Interviewer: The target is an ASCH domain-containing protein: MQDLSDTPSGRELNTRKPYLRLISEGTKTVDVRVGSPGVRTIAAGQDLTFVAGTQSVRTRVKRVSEYASFEAMLDREESHAIGGSLCSSRGQLLAVIRSIFPADQERLGVLAIEIERI

The starting nanobody, numbered sequentially, is: QVQLVESGGGSVQPGGSLRLSCVVSGYTSSVYVTGWFRQVPGKGLEWVSGISRSSGRTYYADSVKGRFTISQDNAKNTVYLQMNSLKPEDTAMYYCAADGSIIGYVDDVVYWGKGTQVTVSS

A model of the two together, with the target as the first chain:
Amino acid sequence: MQDLSDTPSGRELNTRKPYLRLISEGTKTVDVRVGSPGVRTIAAGQDLTFVAGTQSVRTRVKRVSEYASFEAMLDREESHAIGGSLCSSRGQLLAVIRSIFPADQERLGVLAIEIERI
Amino acid sequence: QVQLVESGGGSVQPGGSLRLSCVVSGYTSSVYVTGWFRQVPGKGLEWVSGISRSSGRTYYADSVKGRFTISQDNAKNTVYLQMNSLKPEDTAMYYCAADGSIIGYVDDVVYWGKGTQVTVSS
Repeated sequence: MQDLSDTPSGRELNTRKPYLRLISEGTKTVDVRVGSPGVRTIAAGQDLTFVAGTQSVRTRVKRVSEYASFEAMLDREESHAIGGSLCSSRGQLLAVIRSIFPADQERLGVLAIEIERI
Repeated sequence: QVQLVESGGGSVQPGGSLRLSCVVSGYTSSVYVTGWFRQVPGKGLEWVSGISRSSGRTYYADSVKGRFTISQDNAKNTVYLQMNSLKPEDTAMYYCAADGSIIGYVDDVVYWGKGTQVTVSS
């Protein structure tokens, strides 16, 4: 008898309700995280469920790209794919990102996780 | 509330082995993944390896696959990194780090050790 319950499957990530809506609409296709030990386990092909309160959206990871800094990431990733209609400028997006991730966590590396709704 | 203490660093010749230990204390039930990062002087941090506390699943950077093995002893709250076939480019300060979330939700809290030096030179 083979128990397959130990294979990698989906993971849940918290997000904020406005960003969950953007993911649900298909507007936000890139999620940004620092490269913590747990985030480093996320790989292309994996399911990710984003959660805000009682709401959730299932996605599939298409790509994980690593950057040395948030600024380096924003030079290569489309701001609209990250912040959608909630982002009016690169500077505002950077400020929001830094309000989410405390000082010093940027040194872990910055991961851009491209997702598609499933 | 989570503390990490590394040990086991030292100097070895190329081809040698070292085993690093990381003892995790405090609210250890909140730890999701424990891993190793390293930093070469003048360069940024490089992720090396990780292990899931609950499943025991292991993860490796391509640069160390086949040479390094991560493992854990949850009864001792200790994570190990066995480093074999060491090369000069493995010379770095090695840091143990852990996520502070039990339930897999993204958490901005990462706990760090102070690091242990590994030097590989002929």

Designer: All structures and binding effects here are computed predictions, untested by experiment.

Interviewer: Binder Tyr32 touches target Arg11 and Gly38, Val33 covers target Pro37, Gly38 and Thr41, and Tyr105 meets target Asn14. Binder Asp99 rests on target Pro37, hydrogen-bonding to Ser36 and the Gly38 backbone. What do Y32E, V33I, D99F and Y105K do?

Designer: Predicted binding is greatly reduced, with no reliable pose. Phenylalanine cannot form aspartate's hydrogen bonds, though any of the changes could contribute.

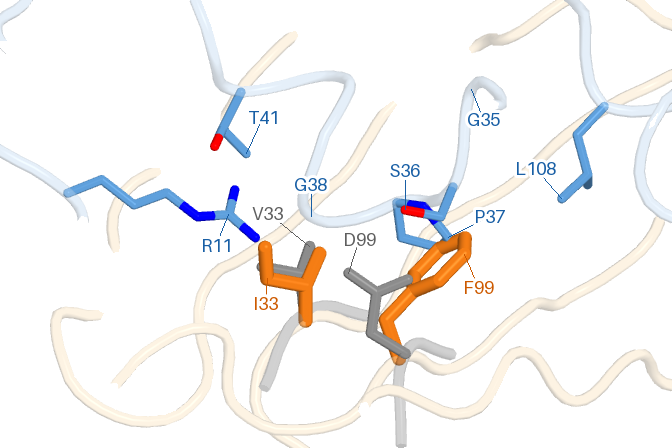
D99F and V33I overlaid on the earlier pose near target Ser36, Pro37 and Gly38, with old side chains gray, new ones orange and target residues blue. Here and below, any dashes link polar atoms that lie close in one sampled model; the description keeps to bonds found in a majority of the models.

Interviewer: Back at the start, how do Y32S, G100L, V106K and V110L affect affinity?

Designer: Tyr32 lies against target Arg11, Gly100 lacks steady contact, and Val106 and Val110 graze the target. Predicted affinity hardly moves, so the start stays. In a shifted pose, Leu110 presses on target Pro37 and Leu108 while Ser32 loses contact, perhaps an even trade.

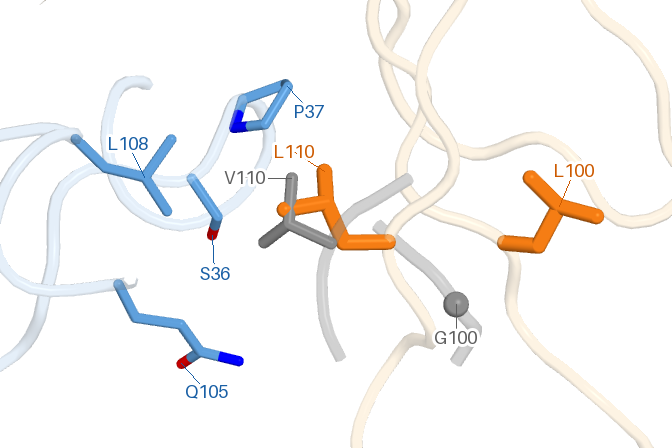
V110L and G100L, with target Pro37 and Leu108.

Interviewer: Good or bad for binding: Y59H with V110H?

Designer: Tyr59 touches target Thr41, and Val110 skims target Pro37 and Leu108. The prediction is very bad, with no convincing placement. Polar histidine may suit that greasy patch poorly, or the tyrosine may be missed.

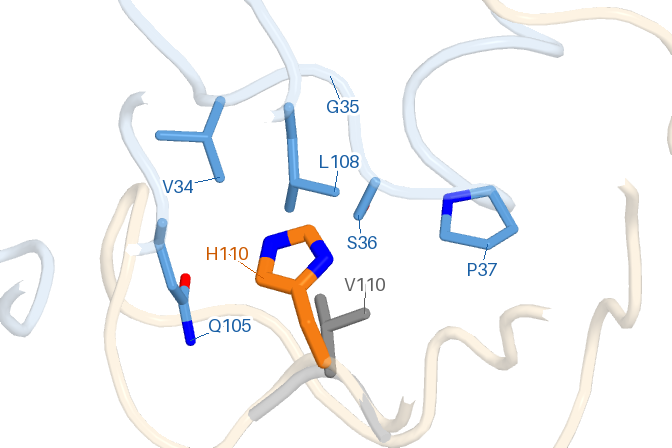
V110H overlaid on the earlier pose near target Pro37 and Leu108.

Interviewer: Is Y32N with G104Y a gain or a loss?

Designer: Tyr32 contacts target Arg11 and Gly38, while Gly104 in CDR3 has no steady partner. It is a predicted gain, and becomes the best design so far. The pose shifts, Asn32 only brushes target Arg11, and Tyr104 meets target Asn14. Binder Ile103 gains packing on target Leu13 and Gly38 and a backbone hydrogen bond to Asn14. Better seating of CDR3 may explain it.

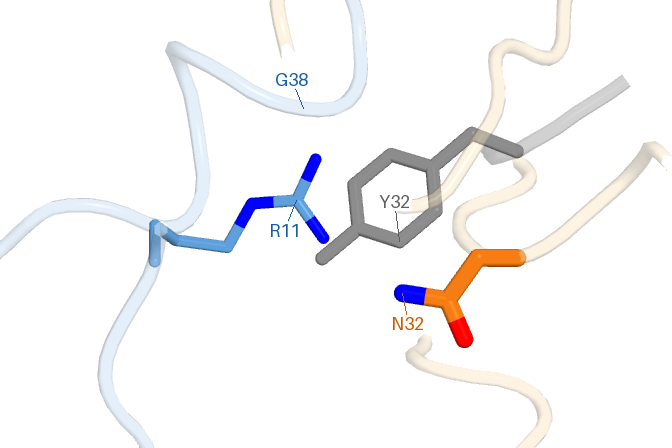
Y32N, with target Arg11 and Gly38.

Interviewer: Would V33Y, A97E, D99E and I103W make that binder better?

Designer: Val33, Ala97 and Asp99 sit around target Pro37, and Ile103 pairs its backbone with target Glu12 and Asn14. Probably not; predicted binding is far worse, without a dependable pose. Every replacement is larger, so crowding is plausible.

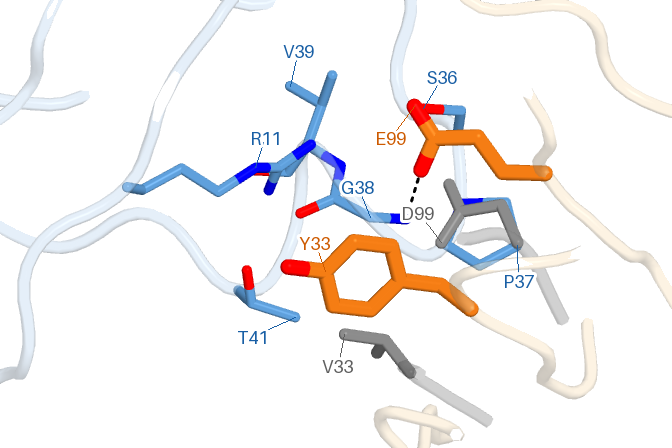
D99E and V33Y, with target Ser36, Pro37 and Thr41.

Interviewer: What is the binding consequence of V33A with S52D?

Designer: Val33 spans target Pro37, Gly38 and Thr41; Ser52 in CDR2 has no stable contact. Modelled binding is sharply reduced. The binder shifts, Ala33 keeps only target Pro37, and Asp52 scarcely reaches target Arg11 and Thr41. These contacts don't readily explain so large a drop.

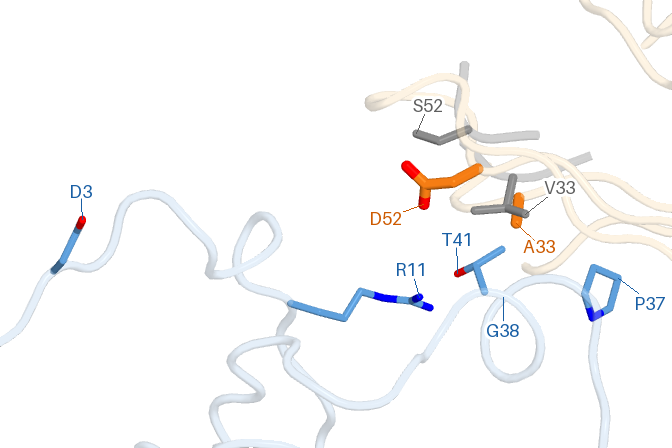
V33A and S52D, with target Arg11, Pro37 and Thr41.

Interviewer: How does affinity respond to S54R and A98L?

Designer: Ser54 grazes target Asp3, and Ala98 target Pro37. Predicted affinity decreases. Arg54 finds no steady partner, and Leu98 adds no packing. Contacts form elsewhere, but binder Val106 leaves target Ile100, and the cause is unclear.

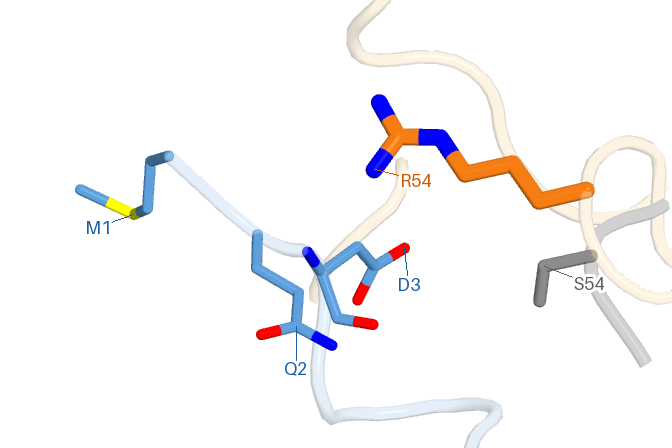
S54R, with target Met1, Gln2 and Asp3.

Interviewer: Good or bad: S52F with G100L?

Designer: Ser52 is free, while Gly100's backbone hydrogen-bonds to target Arg11. Bad, by prediction. Phe52 reaches target Asp6 and Thr41, but the pose moves, Leu100 loses the bond, and binder Ile103 loses its own to target Asn14. The added bulk may unseat CDR3.

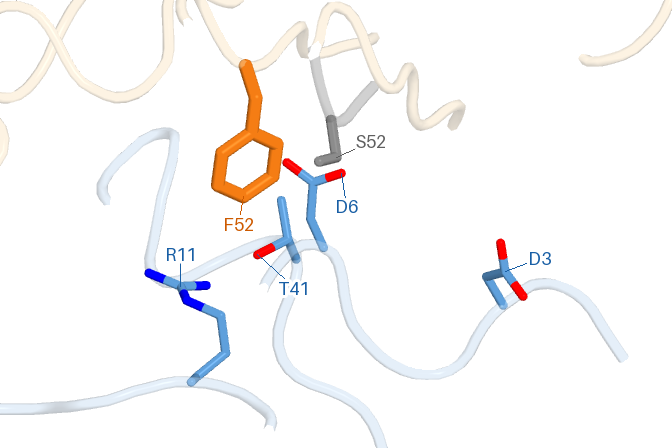
S52F, with target Asp6, Arg11 and Thr41.

Interviewer: Is the S101D, Y104N mutant a gain or a loss?

Designer: Ser101 brushes target Arg11 and Glu12, and Tyr104 lies on target Asn14. Seemingly a loss in modelled binding. Asp101's backbone hydrogen-bonds to target Arg11, and Asn104 bonds to target Asn14, while binder Val106 leaves target Ile100. New hydrogen bonds may not repay the cost of pulling polar groups from water.

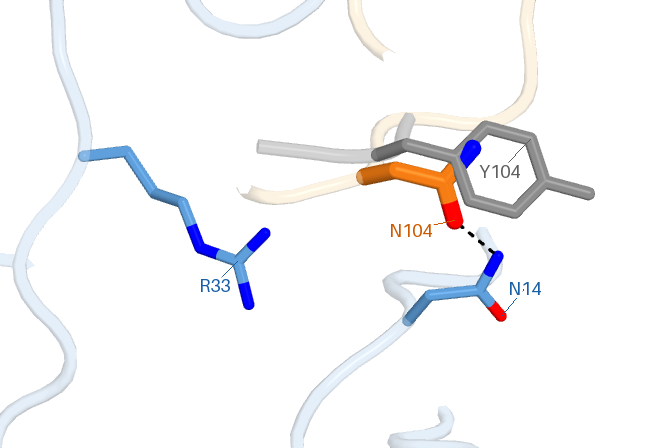
Y104N, with target Asn14 and Arg33.

Interviewer: Would V33A with I102P improve the binder?

Designer: Val33 covers target Pro37, Gly38 and Thr41, and Ile102 skims target Glu12. Probably, yes; predicted binding improves, and both changes carry forward. Ala33 touches only target Pro37, but binder Phe37 reaches target Leu108, and binder Tyr59 hydrogen-bonds to target Thr41's backbone. Proline may stiffen CDR3 helpfully. V33A also appears in an earlier losing mutant, so context seems to matter.

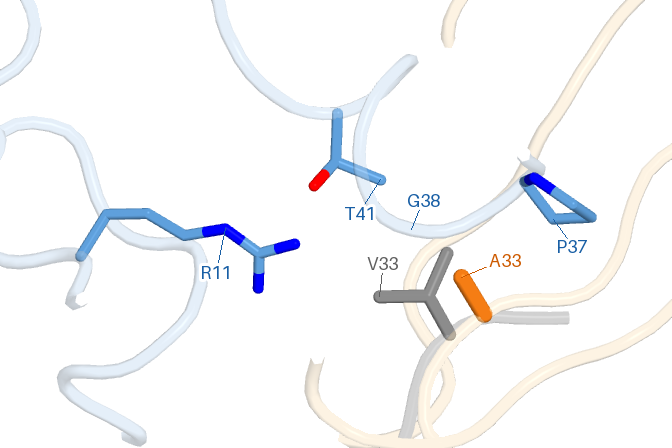
V33A, with target Pro37, Gly38 and Thr41.

Interviewer: What follows from N32L, S54N, D99Y and P102E?

Designer: Asn32 and Pro102 touch the target lightly, Ser54 now hydrogen-bonds to target Asp6, and Asp99 to target Ser36 and Gly38. Expected binding is greatly reduced, and no trustworthy pose emerges. Losing Asp99 is my suspect, though it isn't isolated.

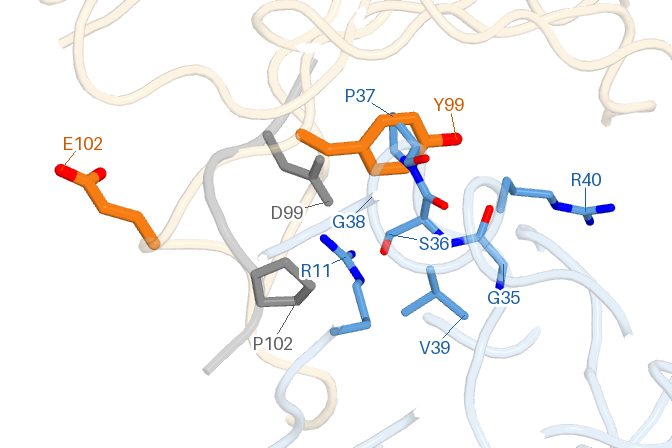
D99Y and P102E overlaid on the earlier pose near target Arg11, Ser36 and Gly38.

Interviewer: What do S30K, S52D, V106D and V110I do to affinity?

Designer: Ser30 is free, Ser52 hydrogen-bonds to target Asp6, Val106 grazes target Ile100 and Gln105, and Val110 rests on target Pro37. Computed affinity increases, making this the best design so far. Asp52 forms a salt bridge with target Arg11 and touches Thr41, Ile110 covers target Ser36 and Pro37, and binder Tyr59 adds a hydrogen bond to target Gln46. Lys30 and Asp106 make no lasting contact, so charge pairing and fuller packing are the likelier causes. Ala33 with Asp52, earlier a losing pair, is accommodated in this background.

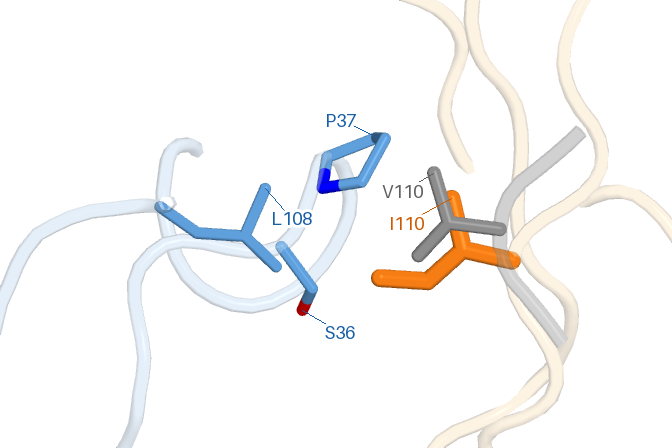
V110I, with target Ser36, Pro37 and Leu108.

Interviewer: Good or bad: Y59G, D99Y, I103H and Y104K?

Designer: Tyr59 holds target Thr41 and Gln46, Asp99 holds target Ser36 through Gly38, and Ile103 and Tyr104 sit by target Asn14. Very bad in the prediction, with no credible pose. Stripping several polar and aromatic contacts together probably costs too much.

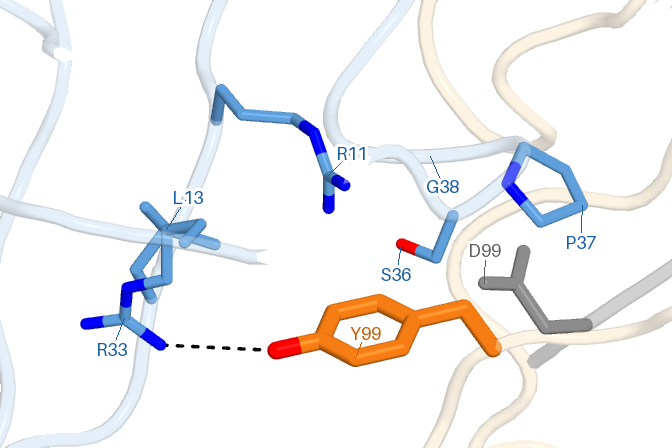
D99Y, with target Ser36, Pro37 and Gly38.

Interviewer: Gain or loss for S29T with S54Q?

Designer: Neither serine now contacts the target steadily. It is a predicted wash, and neither change is kept. The replacements also find no partner, which likely explains it.

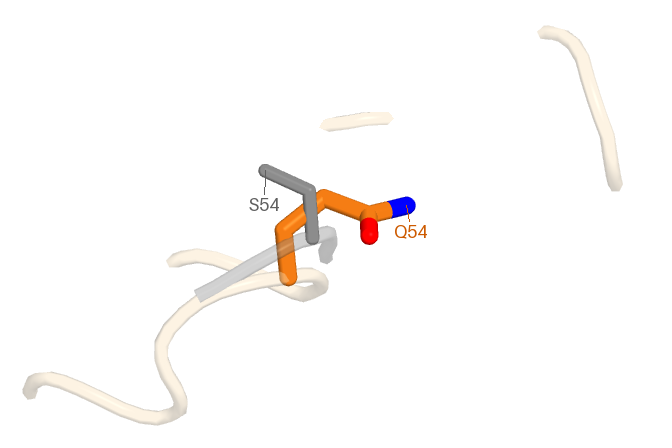
S54Q, with no target residue close enough to draw.

Interviewer: Would A97Y and I103S help?

Designer: Ala97 just reaches target Pro37, and Ile103 now only skims target Glu12 and Asn14. Probably not; modelled binding is far worse, and the pose is uncertain. Tyrosine may be too large for the space beside that proline.

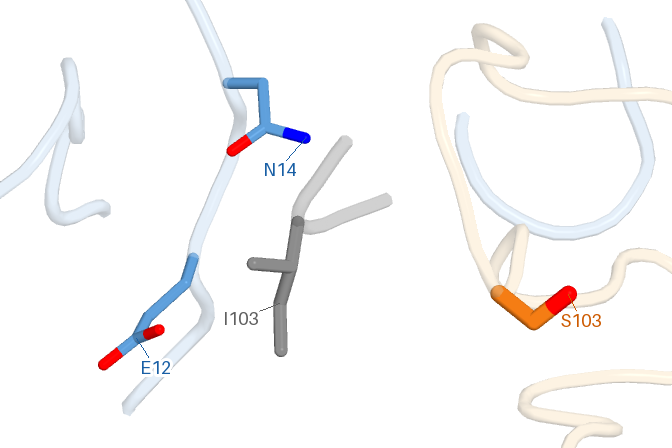
I103S overlaid on the earlier pose near target Glu12 and Asn14.

Interviewer: What is the consequence of D99V with I103L?

Designer: Asp99 bonds to target Ser36 and Gly38, while Ile103 brushes target Glu12 and Asn14. Predicted binding is greatly reduced. Leu103 keeps those light contacts, and Val99 still touches target Pro37 but loses the hydrogen bonds. That points to the aspartate, whose carboxylate suits the exposed backbone near a helix's start.

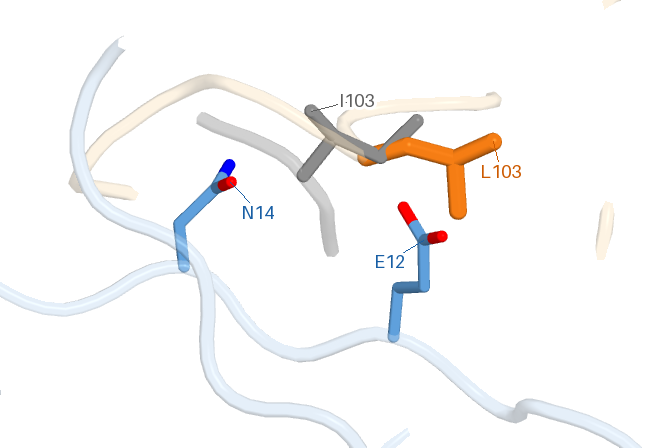
I103L, with target Glu12 and Asn14.

Interviewer: Which design is best overall?

Designer: The one carrying S30K, Y32N, V33A, S52D, I102P, G104Y, V106D and V110I. It is predicted to be far better than the start, with moderate confidence in its interface: QVQLVESGGGSVQPGGSLRLSCVVSGYTSKVNATGWFRQVPGKGLEWVSGIDRSSGRTYYADSVKGRFTISQDNAKNTVYLQMNSLKPEDTAMYYCAADGSPIYYDDDVIYWGKGTQVTVSS

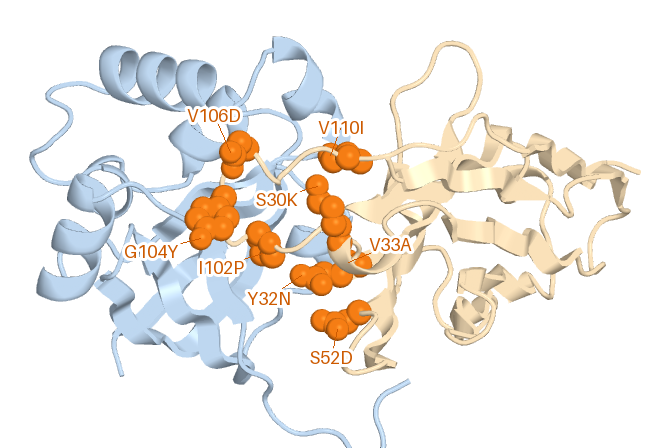
The final complex, target pale blue and binder pale orange, with side chains that differ from the start as orange spheres.

Interviewer: What does this target want from a binder?

Designer: The predictions favor Asp99 bonding to target Ser36 and Gly38, with nonpolar Ala33, Phe37 and Ile110 around target Pro37. They favor acidic Asp52 facing target Arg11, and Tyr59 both packing and hydrogen-bonding at target Thr41. Binder aromatics complete the surface: Trp47 on target Arg40, Tyr104 on target Asn14, Tyr105 on target Thr15, Arg33 and Ile100, and Trp112 on target Leu108.

They disfavor replacing binder Asp99 or Tyr59, or enlarging Ala97. Every mutant replacing Ile103 also fares poorly, though each alters position 97 or 99 too. Since changes always come in groups, these preferences remain inferences.